Shaping a nanobody against profilin from Parabasalia

The starting design is a 118-residue nanobody that has no reliably predicted place on its target, a Parabasalia profilin. All structures and outcomes here come from computation, and none from measurement.

Target: MSWTQFIDLLGTNITSAGIFRFDGESLAATKDFSITPEETVKLLDMYNKGSAFLSETFTFKGVEYSILRADSENIQMRYHSAGLMVSKCKSCFIFAYHTDRVQAQNCYEAVVHVANILRSYGY

Starting design: EVQLVESGGGLVQPGGSLRLSCTASGMSSNKFIMGWYRQAPGNQRELAATITGDDIPLYADSVKGRFTISRDKNTVYLQMNSLKPEDTAVYYCHLLLFLGGFEPKNYWGQGTQVTVSS

Here is the predicted structure of the unmutated complex.
Amino acid sequence: MSWTQFIDLLGTNITSAGIFRFDGESLAATKDFSITPEETVKLLDMYNKGSAFLSETFTFKGVEYSILRADSENIQMRYHSAGLMVSKCKSCFIFAYHTDRVQAQNCYEAVVHVANILRSYGY
Amino acid sequence: EVQLVESGGGLVQPGGSLRLSCTASGMSSNKFIMGWYRQAPGNQRELAATITGDDIPLYADSVKGRFTISRDKNTVYLQMNSLKPEDTAVYYCHLLLFLGGFEPKNYWGQGTQVTVSS
């Protein structure tokens, strides 16, 4: 309930998004947006590998995304003009998808902005 | 108990300005996000603008460049410029209060009507 307001803050800069605990439990999400335990493990493993994961890909719902940029908090991925954006907080992560109707930089900035708010309050 | 007191709504012509205010009292934490949601007749309540306790603002695309949110302690202001008929709605003050548990608490004001009409 209260977590859905953070999805509202992402606005029109995402197509689908969710906020998940590290076990993959959804705290809030847009309609029909979910992540499997297998996908959750892979995402968290990418953060644990450091710079080595830059040569990897990430498969989400049968589509293989290339890593466009990454750091200890943020991973941006691309498939043609569509993309994924992940921002890892202390106890949760924001995971967003955008189609070609949304610019990747706008999605990146919106997700990072909301993640920074969560981090500032201890999440 | 937490209470939100809103003011500043009214009737204005297109192109005009209004300033909304909302004061939160009874808060037991200084960690919060305050802002404004709006609801037009027949529509869902939607975000207009929010501001964090560190004065970081966020705006809906529909109001960017026209609305400015600001904060002085527990009072939040929404300066609404270049108002359009589409901005006509009940504006609800919203408080998200972080009390140290995992779920923050939501509080809503009673709403103040903004009408943009010639």
């Amino acid at each position: 309930m209260s977590w859905t307001q953070f999805i509202d803050l992402l606005g029109t800069n995402i197509t689908s998004a969710g906020i998940f605990r590290f076990d993959g439990e959804s705290l809030a999400a847009t309609k029909d947006f979910s992540i499997t335990p297998e996908e959750t493990v892979k995402l968290l493993d990418m953060y644990n590998k450091g710079s080595a994961f830059l040569s990897e890909t990430f498969t989400f719902k049968g589509v293989e995304y290339s890593i466009l940029r990454a750091d200890s908090e943020n991973i941006q991925m691309r498939y043609h003009s569509a993309g994924l954006m992940v921002s890892k907080c202390k106890s949760c992560f924001i995971f967003a998808y955008h189609t070609d109707r949304v610019q990747a930089q706008n999605c990146y900035e919106a997700v990072v902005h909301v993640a920074n708010i969560l981090r500032s309050y201890g999440y | 108990e937490v209470q939100l007191v809103e003011s500043g709504g009214g009737l204005v012509q297109p192109g005009g300005s209004l300033r909304l205010s909302c004061t939160a009292s009874g808060m037991s934490s200084n960690k919060f996000i305050m802002g404004w949601y709006r609801q037009a007749p027949g529509n869902q309540r939607e975000l207009a603008a929010t501001i964090t306790g560190d004065d970081i603002p966020l705006y809906a695309d529909s109001v960017k460049g026209r609305f400015t949110i600001s904060r002085d302690k527990n009072t939040v202001y929404l300066q609404m410029n270049s108002l359009k008929p589409e901005d006509t709605a009940v504006y609800y003050c919203h408080l998200l209060l972080f009390l140290g548990g995992f779920e923050p608490k939501n509080y809503w004001g009673q709403g103040t009507q903004v009408t943009v009409s010639s």

Numbering runs sequentially along each chain, with no antibody scheme. Mutations are always in the binder, mostly in its loops CDR1, CDR2 and CDR3, and each variant is built on the running best and compared with it.

Q: Threonine 52 to serine shortens a CDR2 side chain, and phenylalanine 98 to tryptophan enlarges a CDR3 ring. Neither old residue has known contacts. How does the variant fare?

A: It ranks lower. Its placement is still uncertain, so contacts cannot explain why.

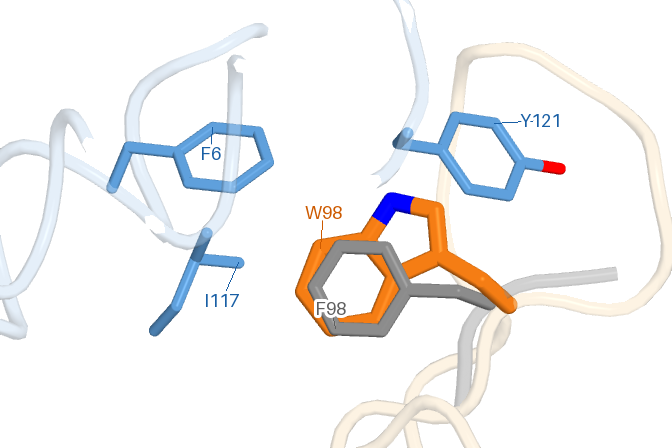
Phenylalanine 98 to tryptophan near target Phe6, Ile117 and Tyr121, with the old side chain gray, the new one orange and target residues blue. In every panel, a dashed line is a polar contact in that particular model; some don't hold up in repeat predictions, and the text doesn't count them.

Q: What about phenylalanine 102 to tyrosine and asparagine 106 to serine, at two CDR3 positions without established partners?

A: The ranking is about level, and the starting design stays. The backbone of Tyr102 hydrogen-bonds to target Tyr123, while Ser106 only grazes target Ser2 and Gln5.

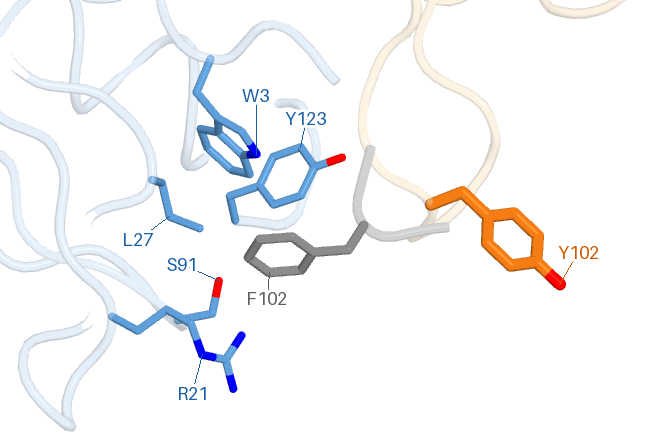
Phenylalanine 102 to tyrosine near target Trp3, Arg21, Leu27 and Tyr123.

Q: Leucine 96 in CDR3 also lacks a defined partner. What does leucine 96 to tyrosine do?

A: The variant ranks lower, again with no dependable placement from which to read a cause.

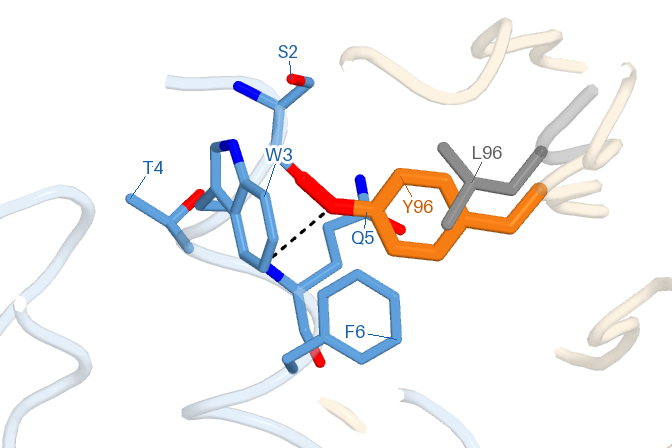
Leucine 96 to tyrosine near target Ser2, Gln5 and Phe6.

Q: In CDR2, aspartate 54 to asparagine removes a charge, and leucine 58 to serine makes a hydrophobic position small and polar. Neither has known contacts yet. What follows?

A: This variant ranks far higher and becomes the running best, now with a defined position on the target. Ser58 hydrogen-bonds to target His113, and Asn54 brushes target Ser120 and Tyr121. The new bond may help settle CDR2 against this helix, though either mutation could be responsible.

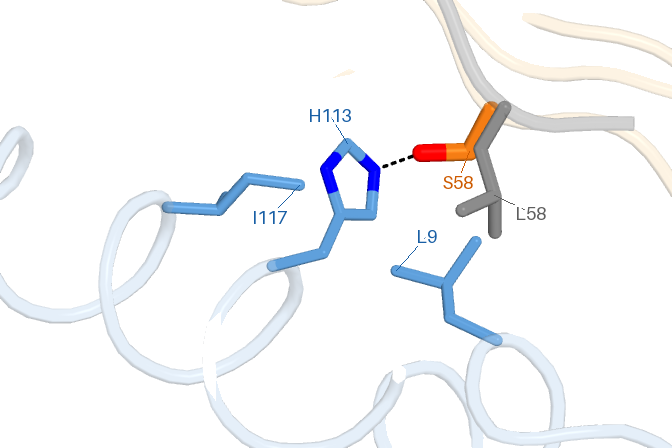
Leucine 58 to serine near target Leu9, His113 and Ile117.

Q: Isoleucine 33 in CDR1 and phenylalanine 98 both rest against target Phe6 and Tyr121, and the latter also reaches Tyr123. How do isoleucine 33 to valine and phenylalanine 98 to leucine compare?

A: They rank lower. Leu98 keeps all three partners, but Val33 only skims target Ile117, and binder Phe102 leaves target Arg21 and Leu27. New backbone hydrogen bonds and a salt bridge from binder Glu103 to target Arg21 do not compensate. The smaller side chains probably fill this aromatic patch less well.

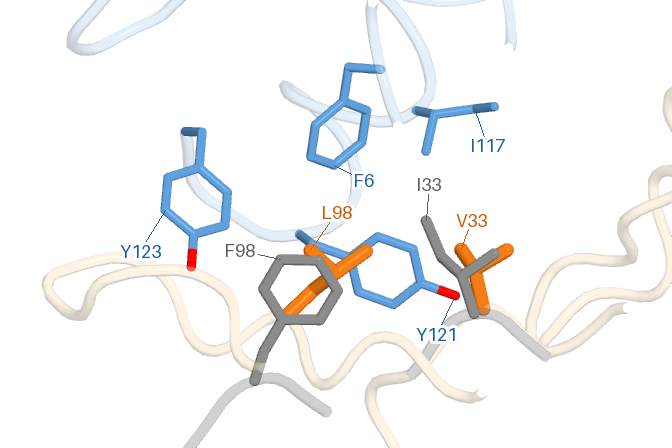
Isoleucine 33 to valine and phenylalanine 98 to leucine near target Phe6, Tyr121 and Tyr123.

Q: Phenylalanine 102 lies against target Trp3, Arg21, Leu27 and Tyr123, with a backbone bond to the last. Proline 104 touches target Ser2 and bonds to it through the backbone. What comes of phenylalanine 102 to leucine with proline 104 to alanine?

A: The pair ranks lower. Leu102 retains target Trp3 and Tyr123 and adds Met1, but loses Arg21, Leu27 and the bond. Ala104 hardly reaches target Met1. Both replacements seem to offer too little surface.

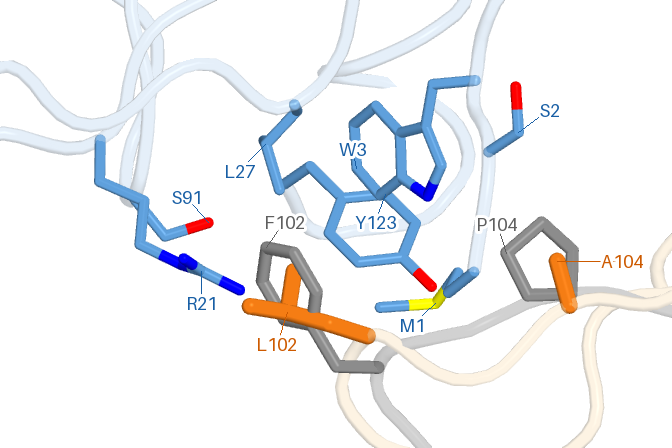
Phenylalanine 102 to leucine and proline 104 to alanine near target Ser2, Trp3, Arg21 and Tyr123.

Q: Threonine 52 sits against target Ile117 and Tyr121, and asparagine 106 hydrogen-bonds to target Ser2. Where do threonine 52 to methionine and asparagine 106 to threonine lead?

A: To a far lower rank and no trustworthy placement. The long methionine may crowd the helix, but its effect cannot be separated from that of Thr106.

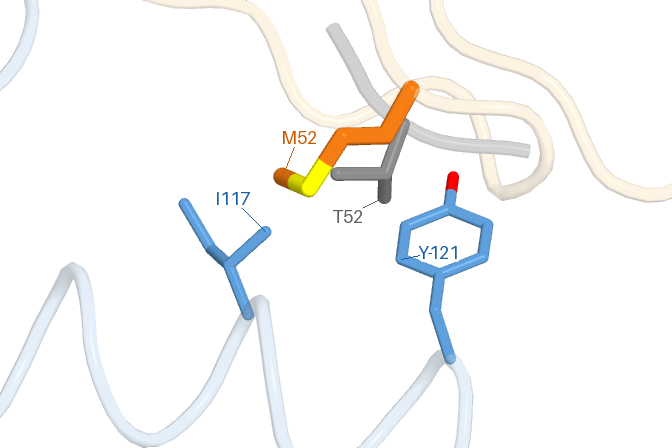
Threonine 52 to methionine near target Ile117 and Tyr121.

Q: Lysine 31 in CDR1 leans on target Tyr121, and serine 58 bonds to target His113. What is the effect of lysine 31 to glutamate with serine 58 to asparagine?

A: The variant ranks far lower, and its position becomes uncertain. Reversing the charge beside the tyrosine ring may be costly, or asparagine may not fit serine's bonding geometry.

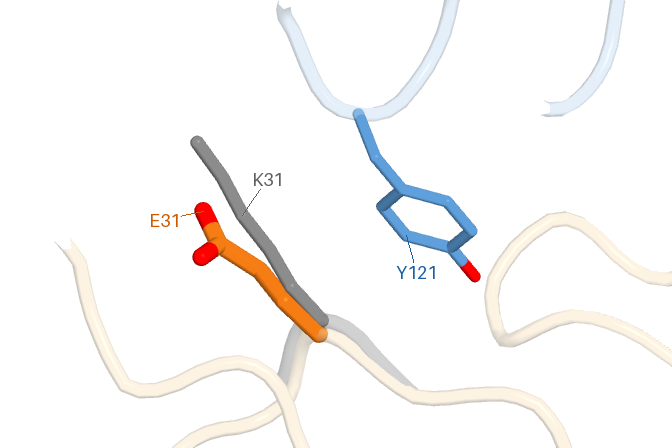
Lysine 31 to glutamate beside target Tyr121, with the two designs superimposed.

Q: Histidine 94 in CDR3 touches target Gln5, and phenylalanine 98 meets target Phe6, Tyr121 and Tyr123. How about histidine 94 to serine and phenylalanine 98 to tyrosine?

A: Together they rank lower. Ser94 scarcely reaches target Gln5, and Tyr98 loses target Phe6. Binder Gly53 gives up a backbone bond to target Tyr121, and binder Phe102 slips off target Arg21 and Leu27. The added hydroxyl may sit poorly among the rings, though shortening residue 94 could matter too.

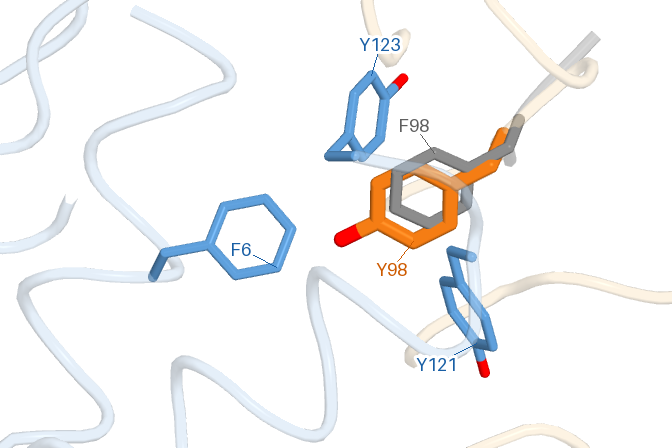
Phenylalanine 98 to tyrosine near target Phe6, Tyr121 and Tyr123.

Q: In CDR2, threonine 50 contacts target Leu9, and serine 58 bonds to target His113. What happens with threonine 50 to tyrosine and serine 58 to lysine?

A: This ranks lower. Tyr50 keeps target Leu9 and takes over the bond to His113, which Lys58 merely lies against. Despite some new CDR3 contacts, binder Phe32 loses its backbone bond to target Tyr121, and binder Phe102 loses target Arg21 and Leu27. The extra bulk plausibly shifts the whole binder.

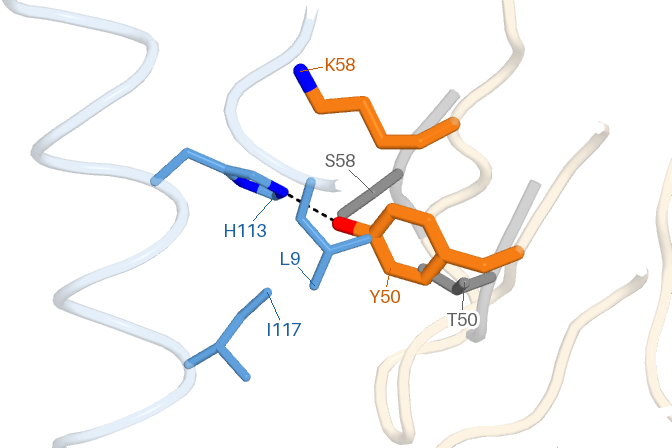
Threonine 50 to tyrosine and serine 58 to lysine near target Leu9 and His113.

Q: Phenylalanine 32 in CDR1 hydrogen-bonds to target Tyr121 through its backbone. Does phenylalanine 32 to tyrosine matter?

A: It ranks higher and is carried forward. The backbone bond persists, and the hydroxyl finds no target partner, so the benefit is probably indirect. Binder Ile56 now meets target Ile117, and binder Phe102 adds contact with target Ser91 and a backbone bond to Trp3. Meanwhile binder Ile33 and Thr50 lose target Tyr121 and Leu9, respectively.

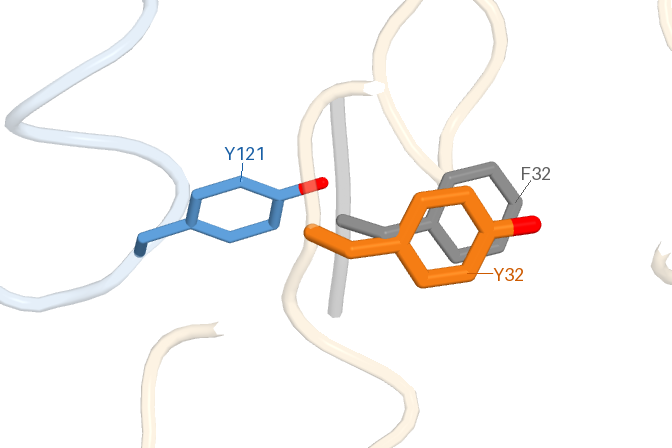
Phenylalanine 32 to tyrosine beside target Tyr121.

Q: Glycine 53 in CDR2 also makes a backbone bond to target Tyr121. What does glycine 53 to serine change?

A: The variant ranks about the same and is not kept. Ser53 adds a side-chain bond to target Tyr121, but other contacts come and go, including the loss of binder Ile56 against target Ile117. Gains and losses appear to cancel.

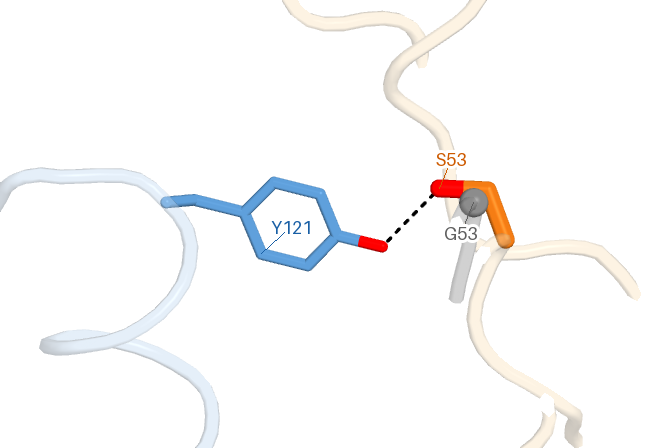
Glycine 53 to serine beside target Tyr121.

Q: Isoleucine 56 in CDR2 rests on target Ile117, while serine 58 bonds to target His113. How do isoleucine 56 to valine and serine 58 to glycine do?

A: They rank far lower, with no credible placement. Trimming a hydrophobic contact and removing a hydroxyl together probably leaves CDR2 too little hold on the helix.

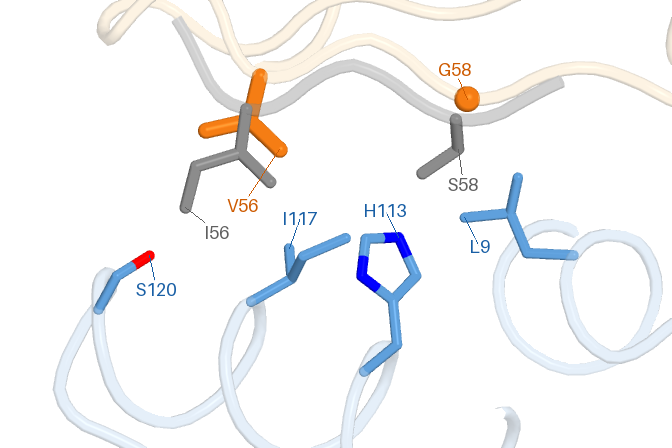
Isoleucine 56 to valine and serine 58 to glycine near target His113 and Ile117.

Q: Lysine 31 lies along target Tyr121, and isoleucine 33 touches target Phe6. What results from lysine 31 to leucine plus isoleucine 33 to valine?

A: The rank is far lower, and the binder can no longer be placed reliably. Each mutation echoes an earlier setback at its position, suggesting that CDR1 needs the reach of the original side chains, though neither is tested alone.

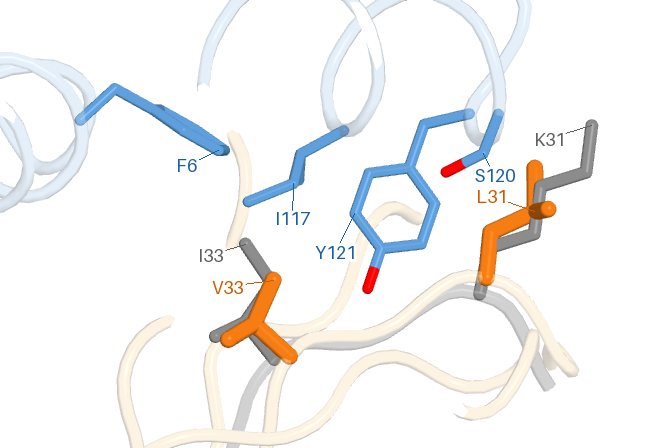
Lysine 31 to leucine and isoleucine 33 to valine near target Phe6 and Tyr121.

Q: Asparagine 30 in CDR1 just grazes target Tyr121, and proline 104 contacts target Ser2 and Trp3. What about asparagine 30 to aspartate with proline 104 to leucine?

A: The variant ranks far higher and takes over as the running best. Asp30 has no lasting target contact, while Leu104 keeps both partners and adds target Phe6. Binder Asn106 gains a bond to target Ser2, and binder His94 loses one to target Gln5. Fuller hydrophobic cover of the first helix is a plausible reason, but Asp30 could contribute indirectly.

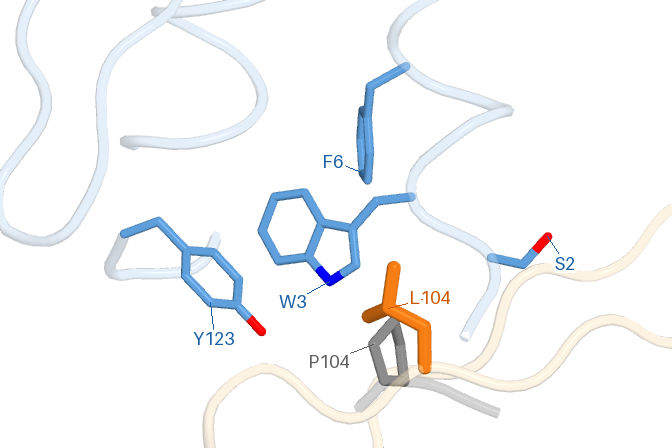
Proline 104 to leucine near target Ser2, Trp3 and Phe6.

Q: Glycine 53 bonds to target Tyr121 through its backbone, and asparagine 106 bonds to target Ser2. How does glycine 53 to serine fare alongside asparagine 106 to serine?

A: It ranks higher, and both mutations are kept. Ser53 bonds to target Tyr121 through backbone and side chain, while Ser106 only brushes target Ser2. Binder His94 regains its bond to target Gln5, and binder Leu104 loses target Phe6. Ser53 alone made no difference earlier, so the gain may depend on Ser106 or on the mutations adopted since.

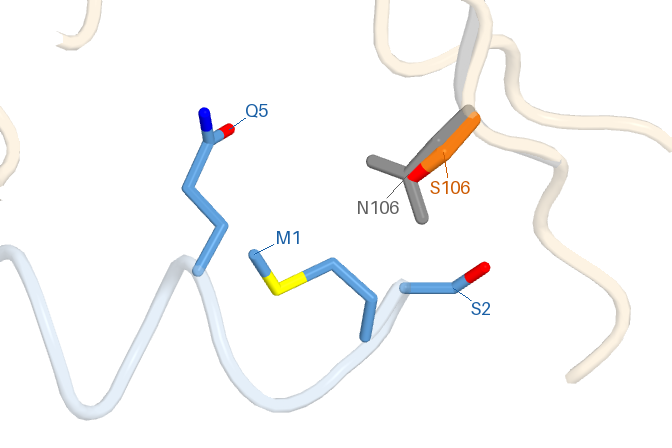
Asparagine 106 to serine near target Ser2 and Gln5.

Q: Serine 58 bonds to target His113. Phenylalanine 102 sits among target Trp3, Arg21, Leu27, Ser91 and Tyr123. What do serine 58 to leucine and phenylalanine 102 to tyrosine bring?

A: They rank lower. Tyr102 keeps most of its neighbors and adds hydrogen bonds to target Ser91, while Leu58 touches target Leu9 and His113 without a hydrogen bond. Binder Leu47 also loses target Asp8. Since Tyr102 appeared in an earlier level result, losing Ser58 is the likelier cause.

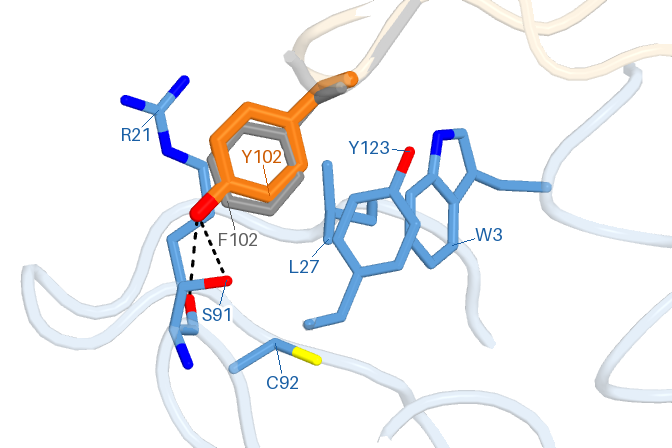
Phenylalanine 102 to tyrosine near target Trp3, Arg21, Ser91 and Tyr123.

The best design overall carries Asp30, Tyr32, Ser53, Asn54, Ser58, Leu104 and Ser106. It ranks far higher than the start, and its interface is predicted with confidence.

Final design: EVQLVESGGGLVQPGGSLRLSCTASGMSSDKYIMGWYRQAPGNQRELAATITSNDIPSYADSVKGRFTISRDKNTVYLQMNSLKPEDTAVYYCHLLLFLGGFELKSYWGQGTQVTVSS

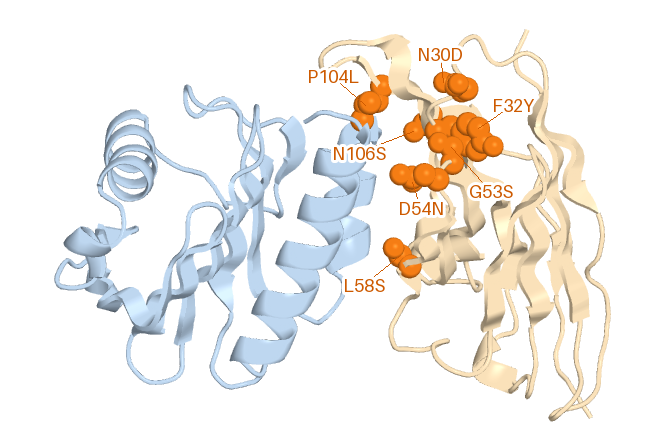
The final complex, with the target pale blue, the binder pale orange and side chains that differ from the start as orange spheres.

The predictions favor a binder that spans the target's first and last helices and covers their aromatic residues. Around target Phe6, Tyr121 and Tyr123, they favor the hydrophobic binder residues Ile33 and Phe98, with Lys31 lying along target Tyr121 and binder Tyr32 and Ser53 hydrogen-bonding to it. At binder position 102 they favor an aromatic ring between target Trp3, Arg21, Leu27 and Tyr123, and at 96 and 104, leucines against the first helix.

Along the last helix, the favored binder residues are Thr52 and Ile56 against target Ile117, and the polar Asn54 and Ser58 bonding to target Ser120 and His113. Binder His94 and the framework residues Tyr37 and Asp61 complete the edge with bonds to target Gln5, Asp8 and Thr12, respectively.

The predictions disfavor shrinking binder positions 33, 56 and 102, adding bulk at 50, 52 and 96, and replacing Lys31, Ser58 or Phe98. Most of this evidence comes from paired mutations, so it is firmer for the combinations than for any single position.